# Mutational trials on a minibinder against profilin

Target, profilin: MSHLQNLLLDALLGTKHVDSAALINIQEQTVCVASPGFNIMPTDVRTLVNGYAKNPLQARREGLYFKEKDYRCVRADESSLYAKNENGGVIIVKTHLYLIVATYNESMFPSVCVEATEKLGEYLRKKGN

Starting binder, 81 residues: GEEERKLDEQLMIGFFTALFNGLAKIAEQQGFDALVDESTAAFNSVLSKFLNKEISYDEFVDRMFDVIDKMDNGIEELEAQ

Predicted structure:
Amino acid sequence: MSHLQNLLLDALLGTKHVDSAALINIQEQTVCVASPGFNIMPTDVRTLVNGYAKNPLQARREGLYFKEKDYRCVRADESSLYAKNENGGVIIVKTHLYLIVATYNESMFPSVCVEATEKLGEYLRKKGN
Amino acid sequence: GEEERKLDEQLMIGFFTALFNGLAKIAEQQGFDALVDESTAAFNSVLSKFLNKEISYDEFVDRMFDVIDKMDNGIEELEAQ
Repeated sequence: MSHLQNLLLDALLGTKHVDSAALINIQEQTVCVASPGFNIMPTDVRTLVNGYAKNPLQARREGLYFKEKDYRCVRADESSLYAKNENGGVIIVKTHLYLIVATYNESMFPSVCVEATEKLGEYLRKKGN
Repeated sequence: GEEERKLDEQLMIGFFTALFNGLAKIAEQQGFDALVDESTAAFNSVLSKFLNKEISYDEFVDRMFDVIDKMDNGIEELEAQ
């Protein structure tokens, strides 16, 4: 699984429409793997796991604060949260064991970032991960 | 629109190609040639069916992840031998 985790992130980046990506273990609240330079701090992990996983309605009303930036929620449910601002966006997909976090910037197509990340999440959930 | 959906689909082909090539490289480096050949044939079959419109985009994605999953499991099984 460790090799596959890195290959999955590399494939997300290889679309050219994902700026950064990471896999977070929900139970341990730790970063399993992250793309180069994507420094997710422990407080960011807690915000994602405790905020998103426990209260998707809060994200809809209040937006998402992540890596010192505010994002406006585009959509949120039990499986995914998609939020954006004028400089880029964040998609967070929940599986049984992980949060998949992916970002895009102004030069990227958000639909590709969101689609690739959500389909990866569907696969991991199907596997029981 | 349809042009945006086609672009998303093309980039998802790239996603699976990159993922497959990563696994194939791992298997090749370890000499798992039969697994590489079988997995490549499966990958190409799924891609061909999608490009010829024989399967839907959702089915294409499902089948491609099945190819990836089987290849990954095959590598793990062979490494355990």

The site on profilin was mostly helical. It offered a nonpolar patch (Leu4, Leu7, Leu8, Ala11, Leu12) and a more polar stretch from Ser111 through Glu115, Lys119 and Tyr123 to Lys127. The binder met it with helices 1 and 3.

All structures and binding outcomes here were computed, and none was measured. Each mutation was made in the parent, meaning the best binder so far, and compared with it.

## Trial 1: p.Asp66Gln

Binder Asp66, in helix 3, formed a salt bridge with profilin Lys126. The binder carrying p.Asp66Gln roughly matched the parent in predicted binding and was not kept. Gln66 made no steady contact, suggesting that the bridge contributed little.

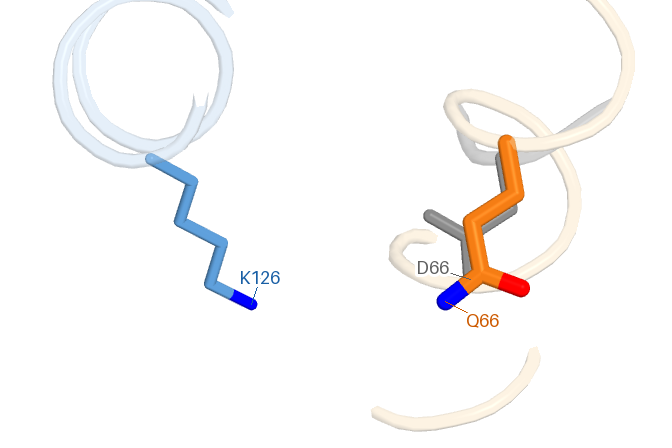
The p.Asp66Gln mutation, with the old side chain gray, the new one orange and profilin Lys126 blue. These views use one predicted model apiece and draw its polar contacts as dashes; the text counts only contacts that most of the models share.

## Trial 2: p.Gly22Trp

Binder Gly22, in helix 1, grazed profilin Leu7. With p.Gly22Trp, the modelled complex seemed far more loosely bound, and the parent stayed. The variant could not be placed reliably, perhaps because an indole ring did not fit where the helix approached the target.

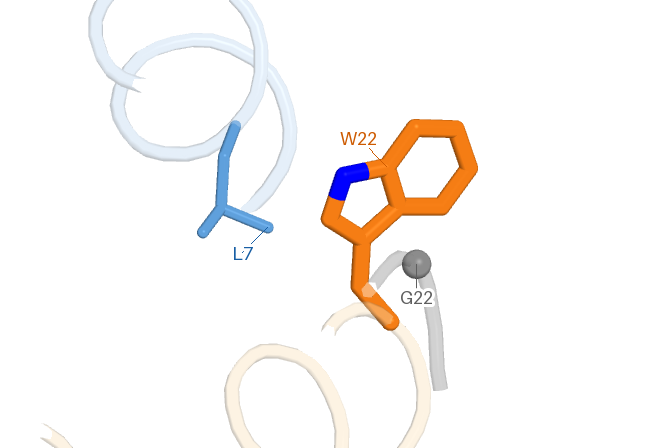
The p.Gly22Trp mutation beside profilin Leu7.

## Trial 3: p.Val61Phe

Binder Val61, in helix 3, rested against profilin Lys119. In a word, the prediction for p.Val61Phe was worse, so valine stayed. Phe61 still met that lysine, but binder Met12 lost its packing against profilin Glu115 and Lys119, and binder Asp8 sat near the like-charged Glu115. The larger ring probably disturbed its neighbours.

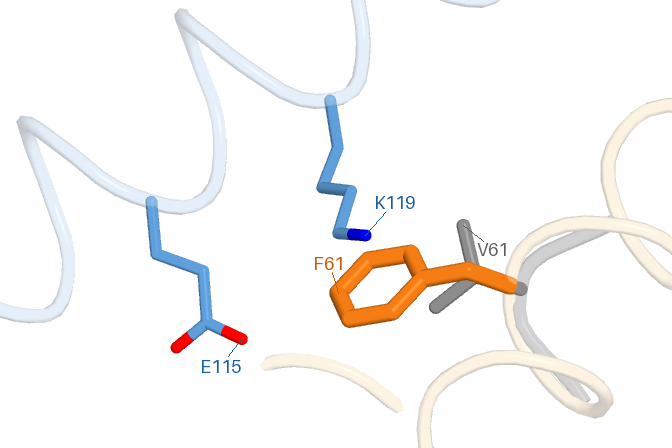
The p.Val61Phe mutation with profilin Glu115 and Lys119.

## Trial 4: p.Tyr57Trp

Binder Tyr57, in helix 3, lay against profilin Glu115 and hydrogen-bonded to it. Introducing p.Tyr57Trp loosened the predicted grip, and the mutation was dropped. Trp57 kept a hydrogen bond but lost the packing, and binder Asp8 again neared the glutamate. A donor alone was apparently insufficient without tyrosine's shape.

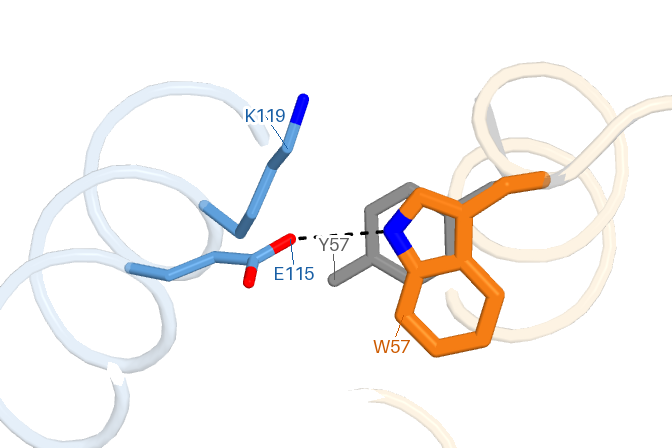
The p.Tyr57Trp mutation with profilin Glu115 and Lys119.

## Trial 5: p.Asp62Ser

Binder Asp62, in helix 3, had no consistent partner on the target. The p.Asp62Ser variant was predicted to bind about as well as the parent, which stayed. Ser62 only brushed profilin Lys126, consistent with a peripheral position.

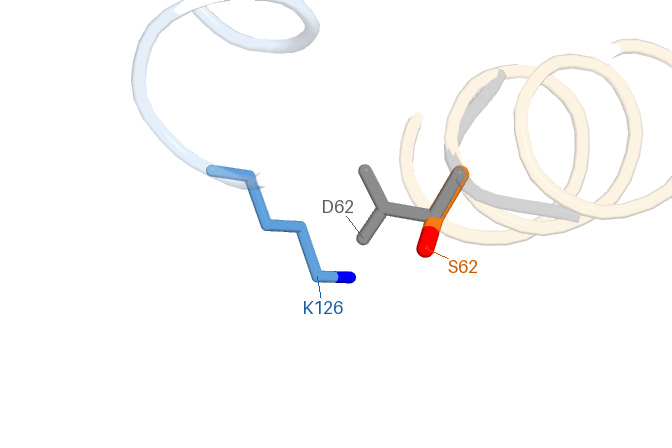
The p.Asp62Ser mutation beside profilin Lys126.

## Trial 6: p.Met12Ile

Binder Met12, in helix 1, nestled against profilin Glu115, Ala116 and Lys119. With p.Met12Ile, the computed complex looked much more weakly bound, so methionine stayed. Ile12 held none of those contacts, and binder Leu7 and Asp8 lost packing against profilin Phe109 and Ser111, respectively. The shorter, β-branched side chain probably lacked methionine's flexible reach.

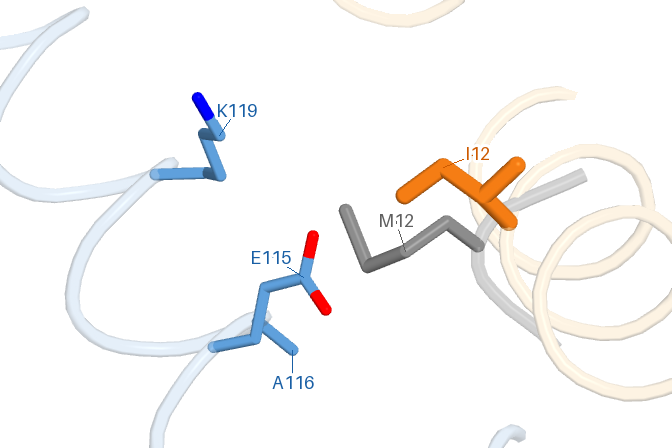
The p.Met12Ile mutation with profilin Glu115, Ala116 and Lys119.

## Trial 7: p.Tyr57Phe

This mutation removed the hydroxyl from binder Tyr57, which hydrogen-bonded to profilin Glu115. The predicted verdict on p.Tyr57Phe was far worse, and it was discarded. Phe57 scarcely reached the glutamate, binder Met12 lost its packing there, and binder Asp8 let go of profilin Ser111. Together with trial 4, this suggested that both the hydrogen bond and the ring's fit mattered.

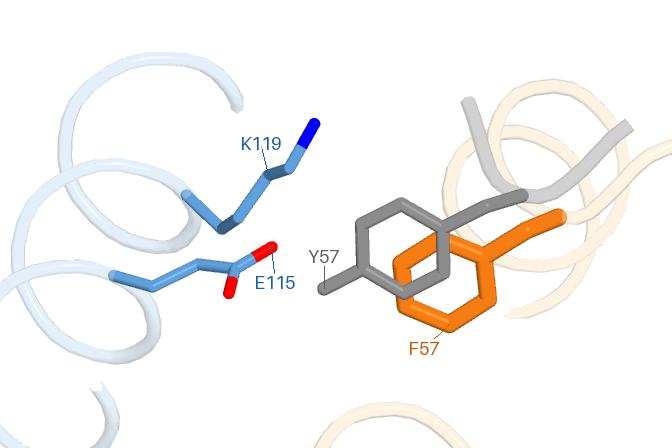
The p.Tyr57Phe mutation with profilin Glu115 and Lys119.

## Trial 8: p.Asp69Pro

Binder Asp69, in helix 3, hydrogen-bonded to profilin Tyr123 and formed a salt bridge with profilin Lys127, packing against both. The change to p.Asp69Pro greatly loosened the predicted grip and was rejected. No trustworthy binding arrangement emerged. Proline removed the carboxylate and may also have distorted the helix, two effects this trial could not separate.

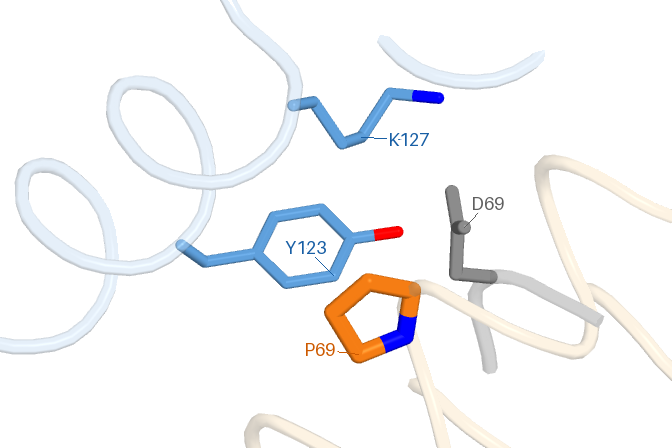
The p.Asp69Pro mutation with profilin Tyr123 and Lys127.

## Trial 9: p.Asp8Ile

Binder Asp8, in helix 1, touched and hydrogen-bonded to profilin Ser111. The binder carrying p.Asp8Ile outperformed the parent in predicted binding and became the new parent. Ile8 gave up the hydrogen bond and packed against profilin Glu115. The gain plausibly came from placing a nonpolar surface beside that glutamate and removing an acid that had approached it in several weaker variants.

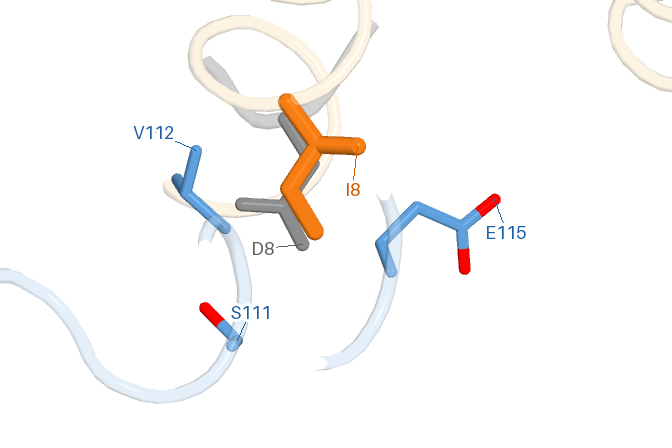
The p.Asp8Ile mutation with profilin Ser111, Val112 and Glu115.

## Trial 10: p.Asp62His

In the new parent, binder Asp62 lightly touched profilin Lys126. With p.Asp62His, the modelled complex seemed about as tightly bound, and the parent stayed. His62 hydrogen-bonded to the lysine, and binder Leu23 reached profilin Leu4. Competition from water may have left the new bond worth little.

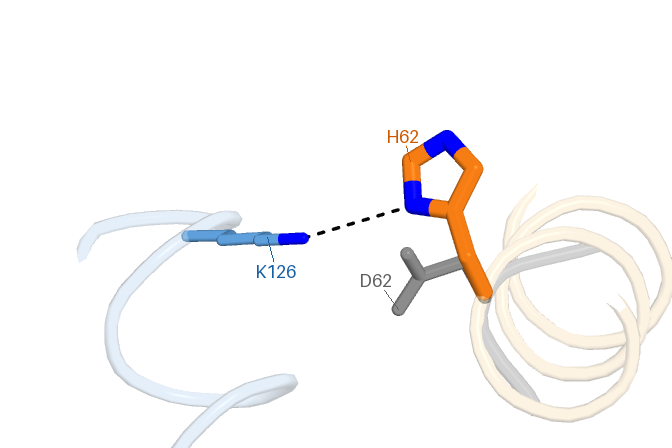
The p.Asp62His mutation beside profilin Lys126.

## Trial 11: p.Met12Trp

Binder Met12 still lay against profilin Glu115, Ala116 and Lys119. In short, p.Met12Trp was predicted to be much worse, and it was dropped. Trp12 kept the latter two contacts but lost the glutamate, while profilin Thr15 met binder Leu11 instead of Phe15. Since isoleucine also fared poorly, the position seemed to suit a long, slender side chain.

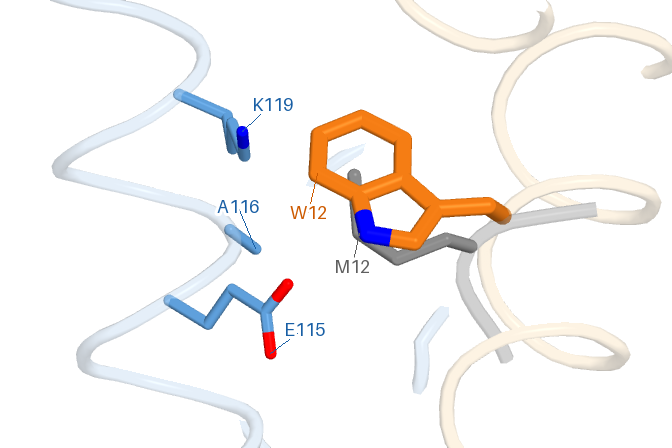
The p.Met12Trp mutation with profilin Glu115, Ala116 and Lys119.

## Trial 12: p.Asp66Glu

Binder Asp66 still paired with profilin Lys126. Lengthening it through p.Asp66Glu left the predicted grip about as it was, so the parent stayed. Glu66 made no lasting contact, but binder Asp62 took over the salt bridge, suggesting that either position could serve this lysine.

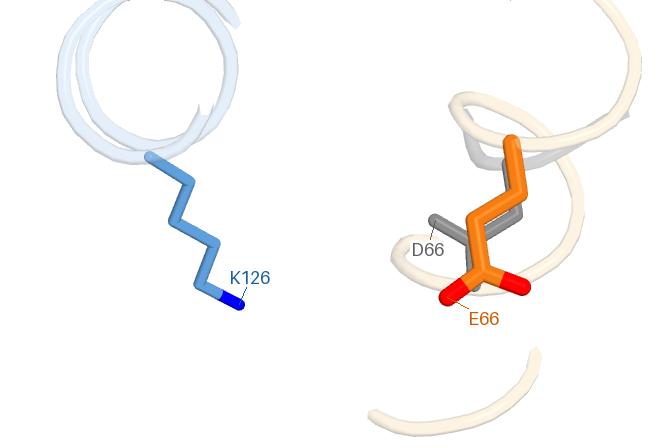
The p.Asp66Glu mutation beside profilin Lys126.

## Trial 13: p.Glu4Gln

Binder Glu4, in helix 1, packed against and hydrogen-bonded to profilin Ser111. The binder carrying p.Glu4Gln was about level with the parent in computed binding and was not kept. Gln4 lost the packing but retained the hydrogen bond, so the charge appeared dispensable.

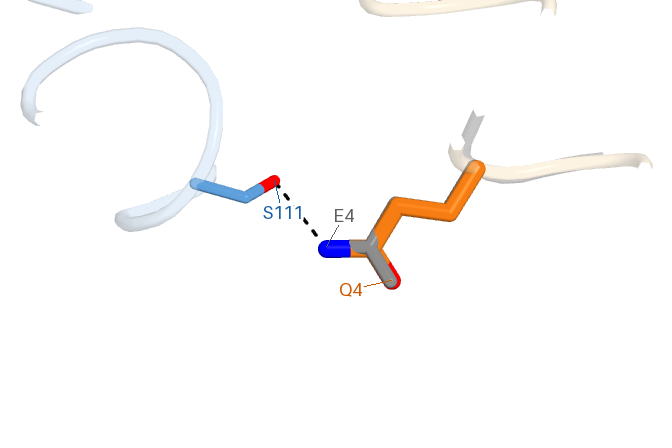
The p.Glu4Gln mutation beside profilin Ser111.

## Trial 14: p.Asp62Glu

Binder Asp62 made only glancing contact with profilin Lys126. With p.Asp62Glu, the predicted complex appeared about equally tight, and the parent was retained. Glu62 found no steady partner. Three neutral substitutions suggested that this position mattered little to the interface.

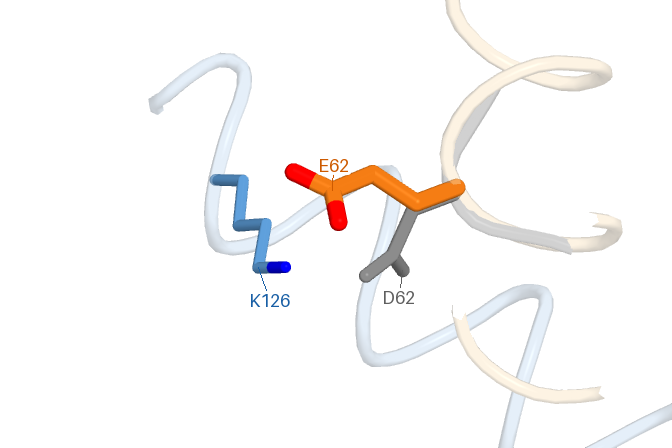
The p.Asp62Glu mutation beside profilin Lys126.

## Trial 15: p.Glu76Leu

Binder Glu76, in helix 3, skimmed profilin Met1. In a word, the prediction for p.Glu76Leu was neutral, so glutamate stayed. Leu76 merely brushed profilin Met1 and His3, probably burying too little surface to help.

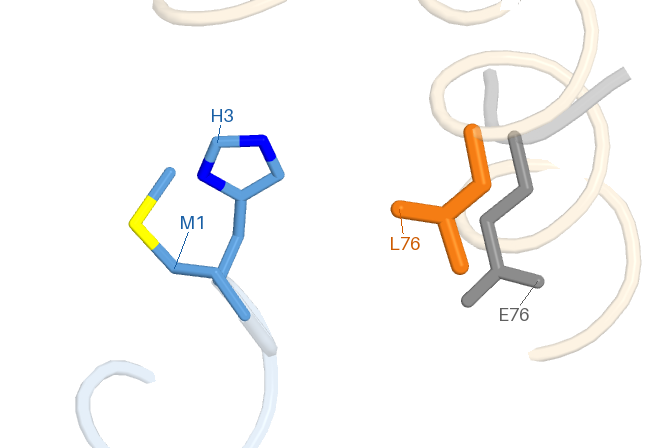
The p.Glu76Leu mutation with profilin Met1 and His3.

## Trial 16: p.Leu11Gly

Binder Leu11, in helix 1, leaned on profilin Val112. Altering the binder by p.Leu11Gly tightened its predicted grip, and this variant, still carrying Ile8, became the parent. Gly11 only grazed profilin Gly14, Thr15 and Val112. However, binder Ile8 gained packing against profilin Ser111 and Val112, and binder Phe15 replaced Phe65 against profilin Leu120. Binder Asp58 lost its salt bridge to profilin Lys119. Removing bulk may have let helix 1 settle more snugly, outweighing glycine's usual cost to helix stability.

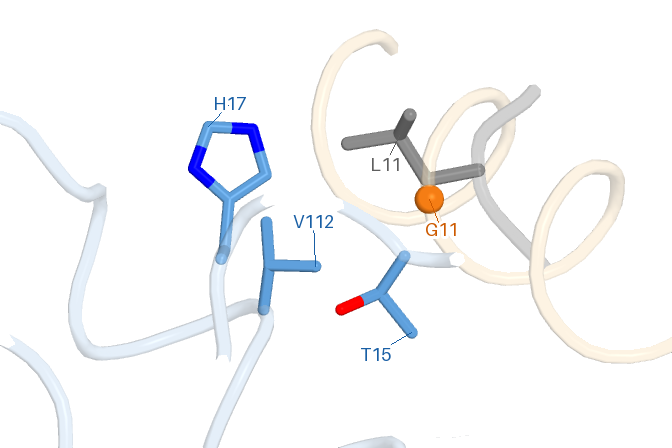
The p.Leu11Gly mutation with profilin Thr15, His17 and Val112.

## Trial 17: p.Phe15Trp

Binder Phe15, in helix 1, sat among profilin Ala11, Leu12, Thr15 and Leu120. The binder carrying p.Phe15Trp fell far below the parent in predicted binding and was discarded. Trp15 kept those contacts and added profilin Leu8, while binder Leu19 lost profilin Ala11. The contacts alone did not explain so large a drop, though crowding was possible.

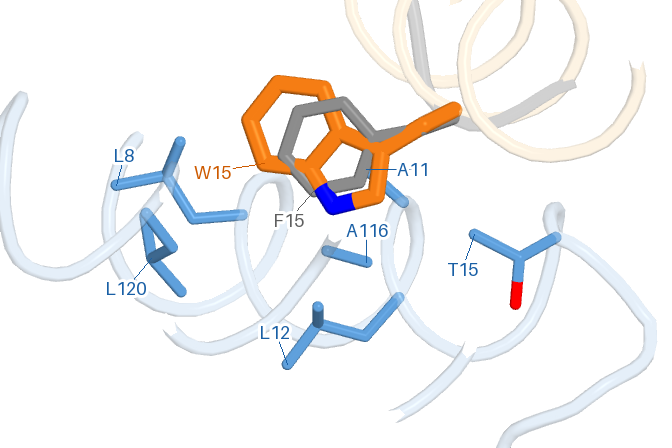
The p.Phe15Trp mutation with profilin Leu8, Ala11, Leu12, Thr15, Ala116 and Leu120.

## The best design and what the predictions favored

The best design carried p.Asp8Ile and p.Leu11Gly. It ranked far above the start in predicted binding, with a confidently modelled interface.

Final binder: GEEERKLIEQGMIGFFTALFNGLAKIAEQQGFDALVDESTAAFNSVLSKFLNKEISYDEFVDRMFDVIDKMDNGIEELEAQ

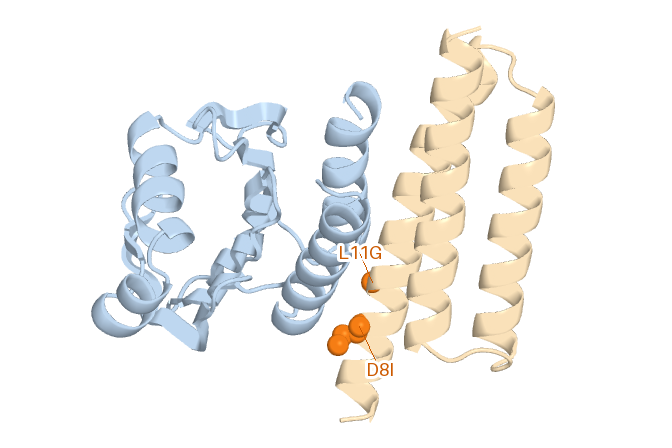
The final complex, with profilin pale blue, the binder pale orange and the side chains that differ from the start as orange spheres.

Along binder helix 1, the predictions favored a nonpolar face of carefully matched size: isoleucine over aspartate at position 8, glycine over leucine at 11, flexible methionine at 12 and phenylalanine at 15. Binder Leu19 and Leu23 also covered profilin's nonpolar patch, although neither was varied.

On binder helix 3, they favored Tyr57 for bonding to and packing against profilin Glu115, compact Val61 against profilin Lys119, and Asp69 facing profilin Tyr123 and Lys127, though only proline was tried in its place. Binder positions 4, 62, 66 and 76 tolerated the tested changes without benefit.

The predictions argued against larger aromatic rings at binder positions 12, 15, 22, 57 and 61, isoleucine at 12, loss of the hydroxyl at 57, proline at 69, and an acid at position 8 near profilin Glu115.